# Side-chain replacements in a minibinder for Dnd system-associated protein 4

The target was Dnd system-associated protein 4 from Cyanobacteriota.

Target sequence: MAANRIKIAKDKAELVKSLVASKDTTGPFQTYVEVMVFAAALGVRYKKRIPLGETTKREPSPIPQENFVSLGHELIIKLLGINETQDIEIISSREEEYEDKRTQIFEEYANGGLEILQTELRGAVDYSERILLFLIAEKDNKEAIHEEFDLTRFLS

Starting binder sequence: GEEDEIEDIIEFFLSIAEDIVGNPKKLAPYYIDEHGDNSPLHDYMEKLFKELFAQMLRQGFKIASRLLRNRDDRDRDRDRDDDRRRRRR

Computed backbone of the complex, before any changes:
Amino acid sequence: MAANRIKIAKDKAELVKSLVASKDTTGPFQTYVEVMVFAAALGVRYKKRIPLGETTKREPSPIPQENFVSLGHELIIKLLGINETQDIEIISSREEEYEDKRTQIFEEYANGGLEILQTELRGAVDYSERILLFLIAEKDNKEAIHEEFDLTRFLS
Amino acid sequence: GEEDEIEDIIEFFLSIAEDIVGNPKKLAPYYIDEHGDNSPLHDYMEKLFKELFAQMLRQGFKIASRLLRNRDDRDRDRDRDDDRRRRRR
């Protein structure tokens, strides 16, 4: 049986390639795995899960699961699957259906995050600079929202 | 400062770990055995949560370091260009 691979939406292929550092790109990531993990994190944060449609075949090729097998990367896919389905059995490695489902969840959240990045990086000359500014601004936005809720609940 | 920016990026990654975990209380039936004691699944899930947070901390520092290094490299290139522009041939 074919091992599951992490697929990449075809309309995100050029963005994913640009986000990996090279002589011709300004992205801060060293691997496609890092890009996909970061994108999935953004998708989760913004609750943006997008079906893939057409997927890449060669550039980038689908990413083998073993490239995600480091302690944290595989755990992200499994824990996201649990959170999304509320079913602990989603982490099973013996059932192809469960592996397919958690992979699909991760891929679709990554696609959502890539759409956010595509919008945030539109027109940017230096992707690393724009991502740095984005992350710093995200901290301020979260603090503002959290502070508002606390005041509302603690006013007596 | 650069230390504040590193911390901000790391906190973003840690907050993402919280979003990924969601509400673990919804899994409470899997955590407690028939006697009211923590099940082996509870210990496994606690390990997974700790490992996720450690991984996000590691990724946050890694990405923060690269982003700030890229900014430092950009500043160094700009200084070099300024020197060339000011110098006569």

All structures and binding effects described here were computed, and none is an experimental observation.

Trial 1. The first replacement in the binder was arginine 71 to glutamate. The arginine had rested against target Leu132. The modelled interaction got much weaker, and the starting sequence remained the working design. Glu71 only grazed Leu132, and the charge reversal may have been unfavorable so near the target's acidic Asp126 and Glu129.

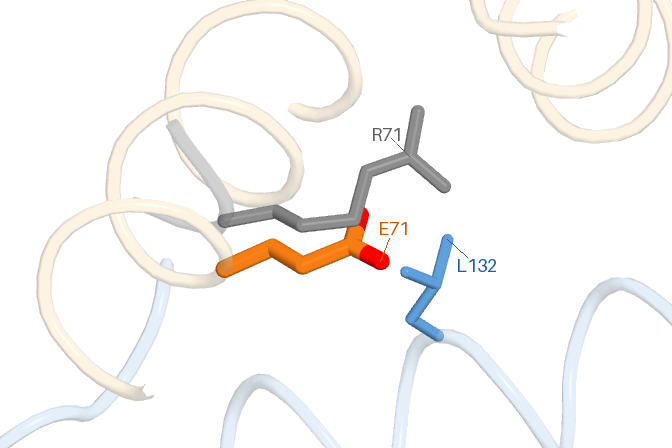
Arginine 71 to glutamate beside target Leu132, with the old side chain gray, the new one orange and target residues blue. The close-ups each come from a single predicted structure, whose polar contacts are dashed; the text follows the consensus of the predictions, so the two can differ.

Trial 2. The replacements were isoleucine 9 to phenylalanine, isoleucine 20 to tyrosine, valine 21 to glutamine and arginine 74 to threonine. On the target, Ile9 had touched Leu135, Ile20 had packed against Leu79 and Leu80, Val21 had brushed Asn83, and Arg74 had met Glu129 and paired with Asp126. The variant ranked far lower and was discarded. It could not be placed reliably, so crowding by the new aromatic rings was only a conjecture.

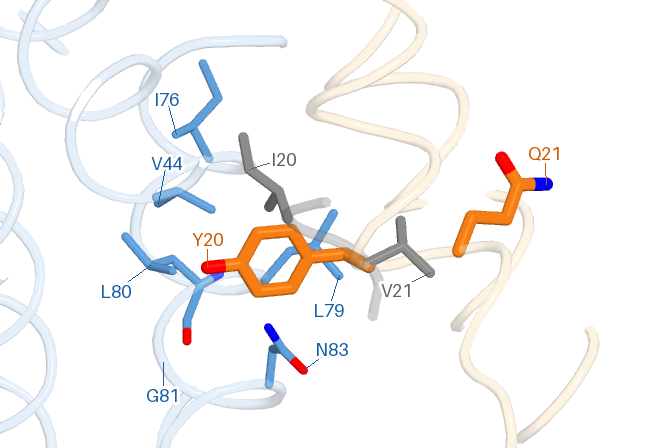
Isoleucine 20 to tyrosine and valine 21 to glutamine, overlaid on the earlier pose near target Leu79, Leu80 and Asn83.

Trial 3. This trial combined aspartate 8 to glutamate, aspartate 19 to asparagine, valine 21 to isoleucine and arginine 74 to leucine. Asp8 had touched target Lys139, and Val21 had skimmed target Asn83. Asp19 and Arg74 had formed salt bridges with target Arg45 and Asp126, respectively. The set was predicted to be harmful and was dropped. Glu8 and Ile21 behaved like their predecessors, but both salt bridges vanished, as did the backbone hydrogen bond from position 19 to Asn83. These losses plausibly contributed.

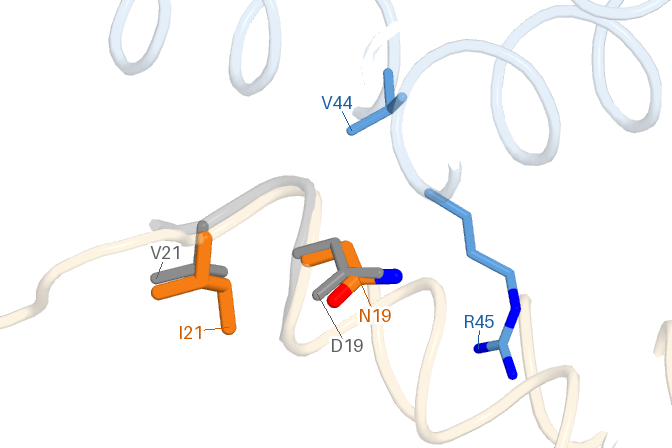
Aspartate 19 to asparagine and valine 21 to isoleucine, with target Val44 and Arg45.

Trial 4. The sole replacement was tyrosine 30 to lysine, removing a ring that had lain against target Ile88. It was predicted to be harmless, but offered no advantage and was not kept. Lys30 hydrogen-bonded to the backbone of target Gln86, perhaps compensating for the lost packing.

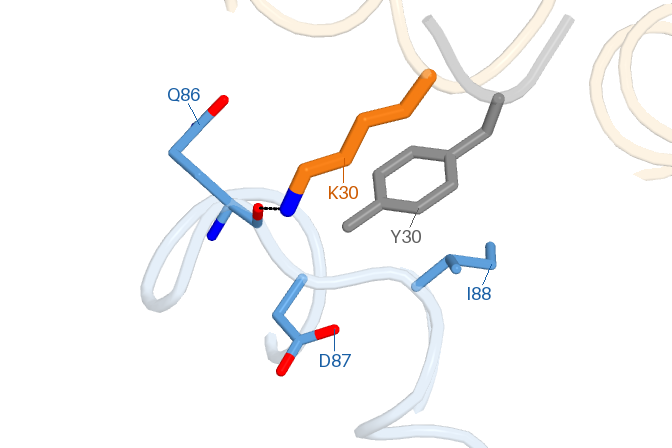
Tyrosine 30 to lysine near target Gln86 and Ile88.

Trial 5. Glutamate 11 to arginine, isoleucine 20 to threonine and leucine 52 to valine accompanied arginine 71 to glutamate. Glu11 had paired with target Lys139, Ile20 and Leu52 had covered the target's Ile76, Leu79 and Leu80 between them, and Arg71 had touched target Leu132. Predicted to bind far worse, the variant was set aside without a dependable pose. Smaller side chains may have underfilled the hydrophobic patch, although Glu71 alone had already produced a large predicted loss.

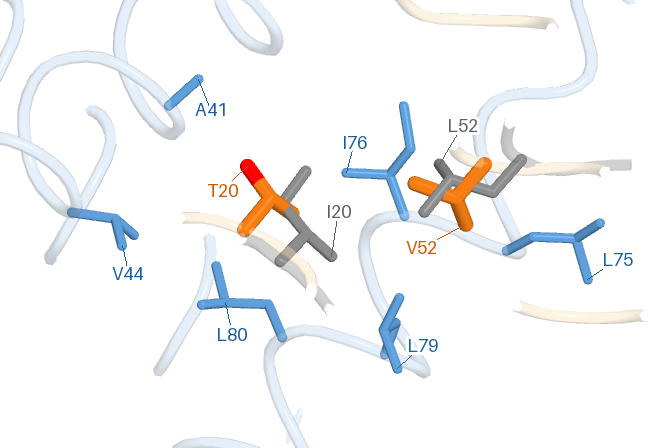
Isoleucine 20 to threonine and leucine 52 to valine, facing target Ile76, Leu79 and Leu80.

Trial 6. The binder received glutamate 5 to aspartate, isoleucine 16 to valine, methionine 45 to phenylalanine and glutamine 55 to valine. On the target, Glu5 had contacted Ile136, Ile16 had met Ala41 and Arg45, Met45 had touched Ile82 and Ile88, and Gln55 had grazed Gly72 and His73. The combination ranked lower and was not adopted. Asp5 and Phe45 kept the same partners, Val55 settled against Gly72, and Val16 lost Arg45. Binder Arg66 also lost its hydrogen bond to the backbone of target Pro28. No individual cause could be identified.

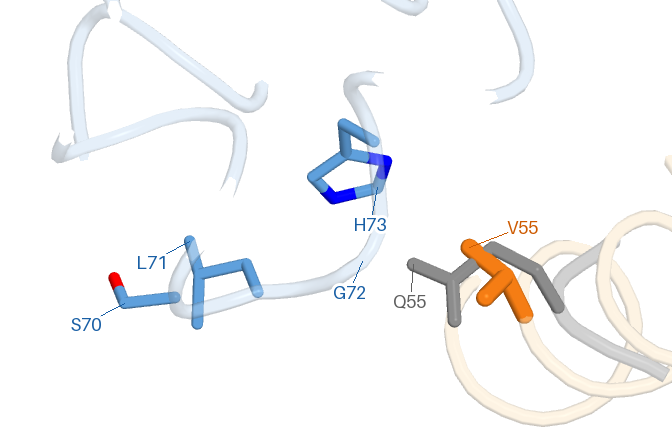
Glutamine 55 to valine beside target Gly72 and His73.

Trial 7. Isoleucine 20 to glutamate was tested with valine 21 to tyrosine, asparagine 23 to tyrosine and glutamate 51 to valine. Ile20 had packed against target Leu79 and Leu80, while the others had only brushed target Asn83 or, for Glu51, Leu75. The set was expected to hurt greatly and was rejected. No trustworthy pose emerged. Burying a charge against leucines is generally costly, but the other replacements may have shared responsibility.

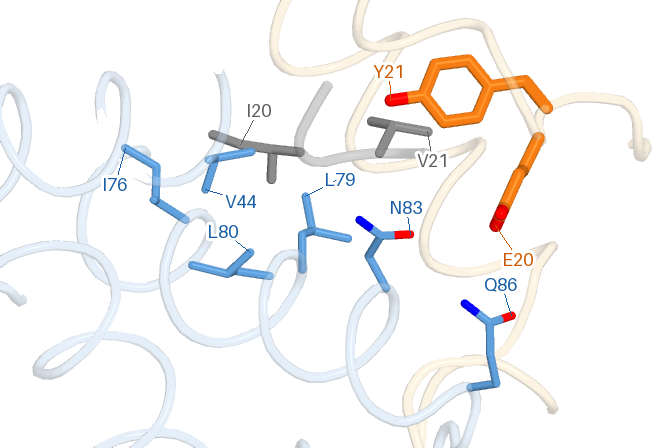
Isoleucine 20 to glutamate and valine 21 to tyrosine, superimposed on the earlier pose near target Leu79, Leu80 and Asn83.

Trial 8. The replacements were isoleucine 20 to glutamine, asparagine 23 to tyrosine, glutamine 55 to threonine and leucine 67 to methionine. Ile20 had occupied the target's Leu79 and Leu80 patch, and Leu67 had nestled among target Pro28, Ser128, Ile131 and Leu132. Asn23 and Gln55 had made only glancing contacts. The variant ranked far lower, had no well-defined pose and was abandoned. Every replacement of Ile20 had now accompanied a large predicted loss, suggesting a need for its aliphatic bulk, though none was tested alone.

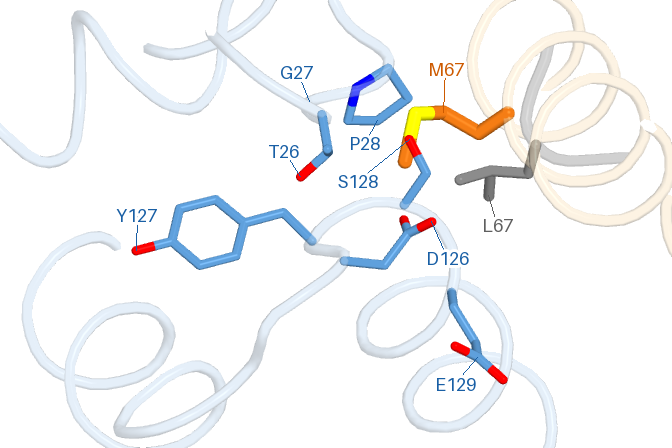
Leucine 67 to methionine, overlaid on the earlier pose near target Pro28 and Ser128.

Trial 9. Isoleucine 16 to valine was tested by itself, shortening the side chain that had touched target Ala41 and Arg45. The modelled interaction got stronger, and this became the working design. Val16 retained both partners and added target Val44, while binder Ile20 reached target Val44 and Ile76. The smaller residue may have let the helix seat more closely, a benefit apparently masked by the accompanying replacements in trial 6.

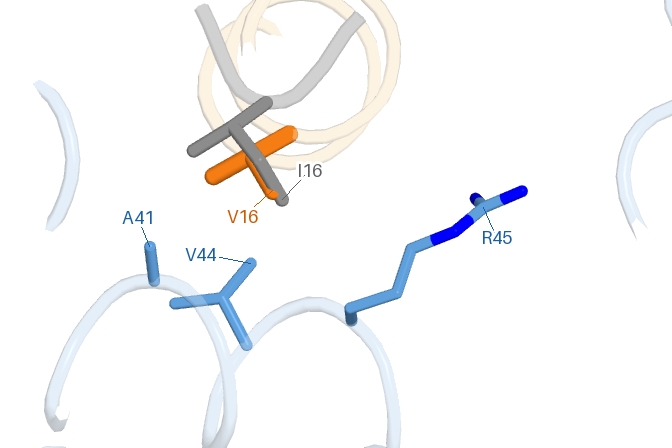
Isoleucine 16 to valine against target Ala41, Val44 and Arg45.

Trial 10. This trial joined glutamate 7 to glutamine, aspartate 8 to alanine, alanine 28 to leucine and arginine 66 to isoleucine. Glu7 and Ala28 had lacked persistent target contacts. Asp8 had by now formed salt bridges with target Lys139 and Lys142, and Arg66 had touched target Pro28 and Gln30 and paired with Glu34. The variant was predicted to bind better, and all four replacements entered the working design. Ala8 packed against target Ile136 and Lys139, Ile66 against Pro28, and binder Glu5 and Ile9 reached target Leu132. Gln7 merely skimmed Lys139, and Leu28 made no lasting contact. Nonpolar packing may have outweighed the lost salt bridges, but the credit could not be divided.

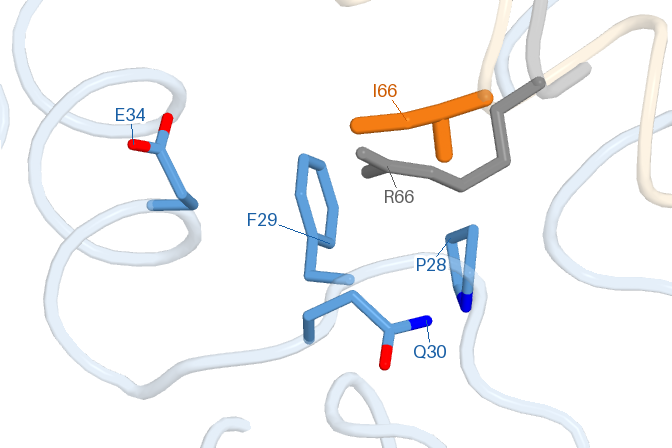
Arginine 66 to isoleucine near target Pro28, Gln30 and Glu34.

Trial 11. Valine 16 to isoleucine was combined with asparagine 23 to tyrosine, leucine 41 to tyrosine and leucine 48 to phenylalanine. On the target, Val16 had touched Ala41, Val44 and Arg45, and Asn23 had hydrogen-bonded with Asn83. Leu41 had contacted Ile88, and Leu48 had contacted Leu75 and Leu79. The set was predicted to be very harmful and was discarded. Its placement was uncertain, but every replacement added bulk, so crowding was plausible. Tyr23 had also featured in trials 7 and 8, never in isolation.

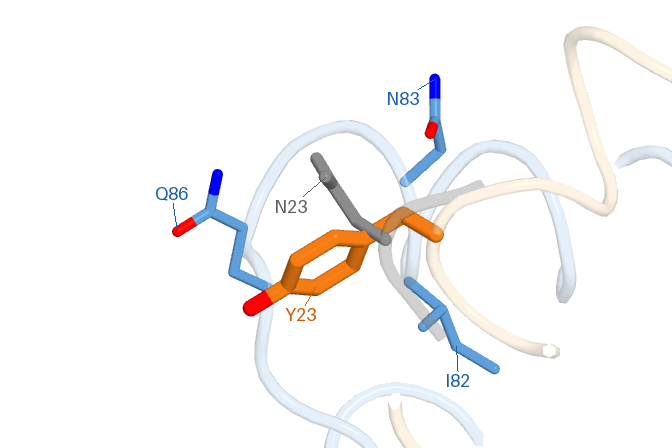
Asparagine 23 to tyrosine near target Ile82, Asn83 and Gln86.

Trial 12. Asparagine 23 to glutamate altered a residue that had hydrogen-bonded with target Asn83 and touched Gln86. Predicted binding was essentially unchanged, so the asparagine stayed. Glu23 kept both neighbors and the hydrogen bond made through its own backbone, which suggested that the asparagine's side-chain bond was dispensable.

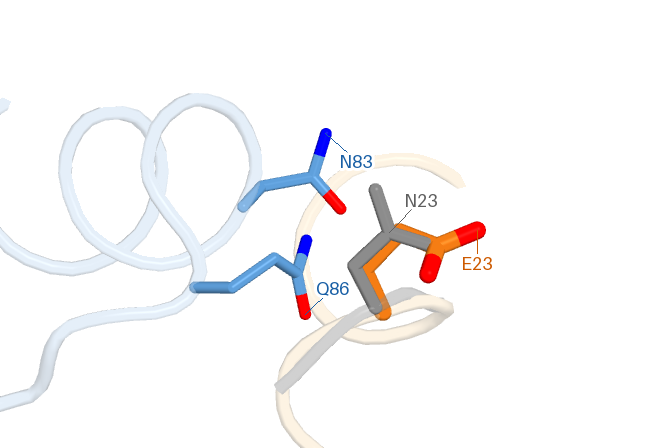
Asparagine 23 to glutamate beside target Asn83 and Gln86.

Trial 13. Leucine 67 to asparagine changed the side chain lodged among target Pro28, Ser128, Ile131 and Leu132. The modelled interaction got far weaker, and the leucine was retained. Asn67 touched only Leu132, and nearby binder Asn70 lost its hydrogen bond to Ser128. A shorter, polar side chain probably could not fill this largely hydrophobic hollow.

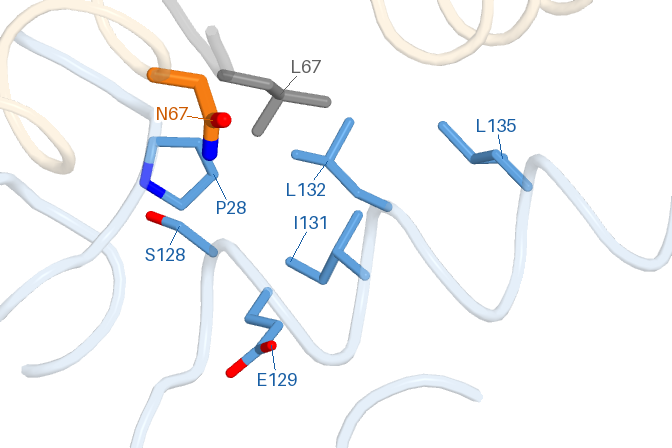
Leucine 67 to asparagine among target Pro28, Ser128, Ile131 and Leu132.

Trial 14. The replacement was leucine 27 to tyrosine, at a position then touching target Gln86. The variant ranked about level with the working design and was not taken forward. The ring added contacts with target Ile82 and Ile88, but binder Asn23 lost its hold on target Asn83. The gains and losses may have cancelled.

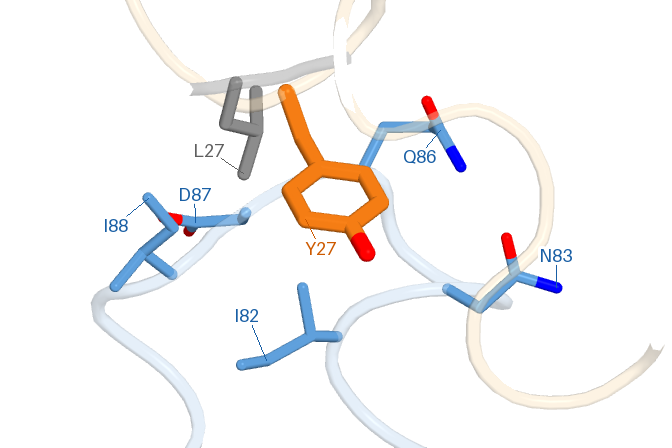
Leucine 27 to tyrosine near target Ile82, Gln86 and Ile88.

Trial 15. Arginine 71 to lysine conserved the charge of a residue that now only brushed target Glu129 and Leu132. It was expected neither to help nor to hurt, and the arginine stayed. Lys71 had no persistent target contact. Together with trial 1, this suggested that charge mattered more here than packing.

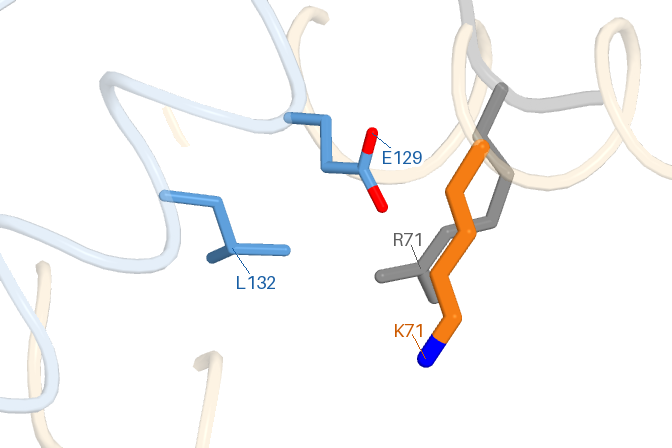
Arginine 71 to lysine near target Glu129 and Leu132.

The best design was that of trial 10, carrying Gln7, Ala8, Val16, Leu28 and Ile66. It ranked far higher than the start, and its interface was modelled with confidence.

Final binder sequence: GEEDEIQAIIEFFLSVAEDIVGNPKKLLPYYIDEHGDNSPLHDYMEKLFKELFAQMLRQGFKIASILLRNRDDRDRDRDRDDDRRRRRR

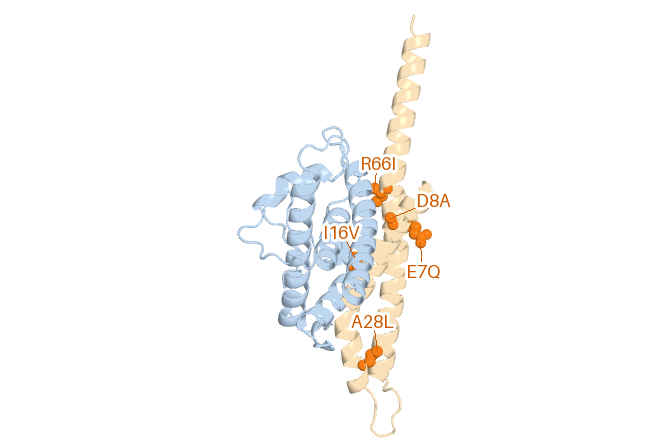
The final complex, with the target pale blue, the binder pale orange and side chains differing from the start as orange spheres.

The predictions favored a binder that covered the target's hydrophobic surfaces with closely fitting side chains. The clearest preferences were for binder Leu67 in the hollow around target Pro28, Ile131 and Leu132, and for the compact Val16 against target Ala41, Val44 and Arg45. Binder Ile20, Leu48 and Leu52 covered the target patch of Leu75, Ile76, Leu79 and Leu80, while aromatic Phe12 and Phe13 met target Leu42, Leu135 and Phe38. The salt bridge from binder Asp19 to target Arg45 appeared worth keeping, whereas those from positions 8 and 66 could be exchanged for nonpolar contacts as part of a set. Binder positions 23, 27 and 30 tolerated some variation, and position 71 accepted either arginine or lysine. The predictions disfavored glutamate at 71 and asparagine at 67 and, on the weaker evidence of combined replacements, polar residues at 20 and the addition of several bulky rings at once.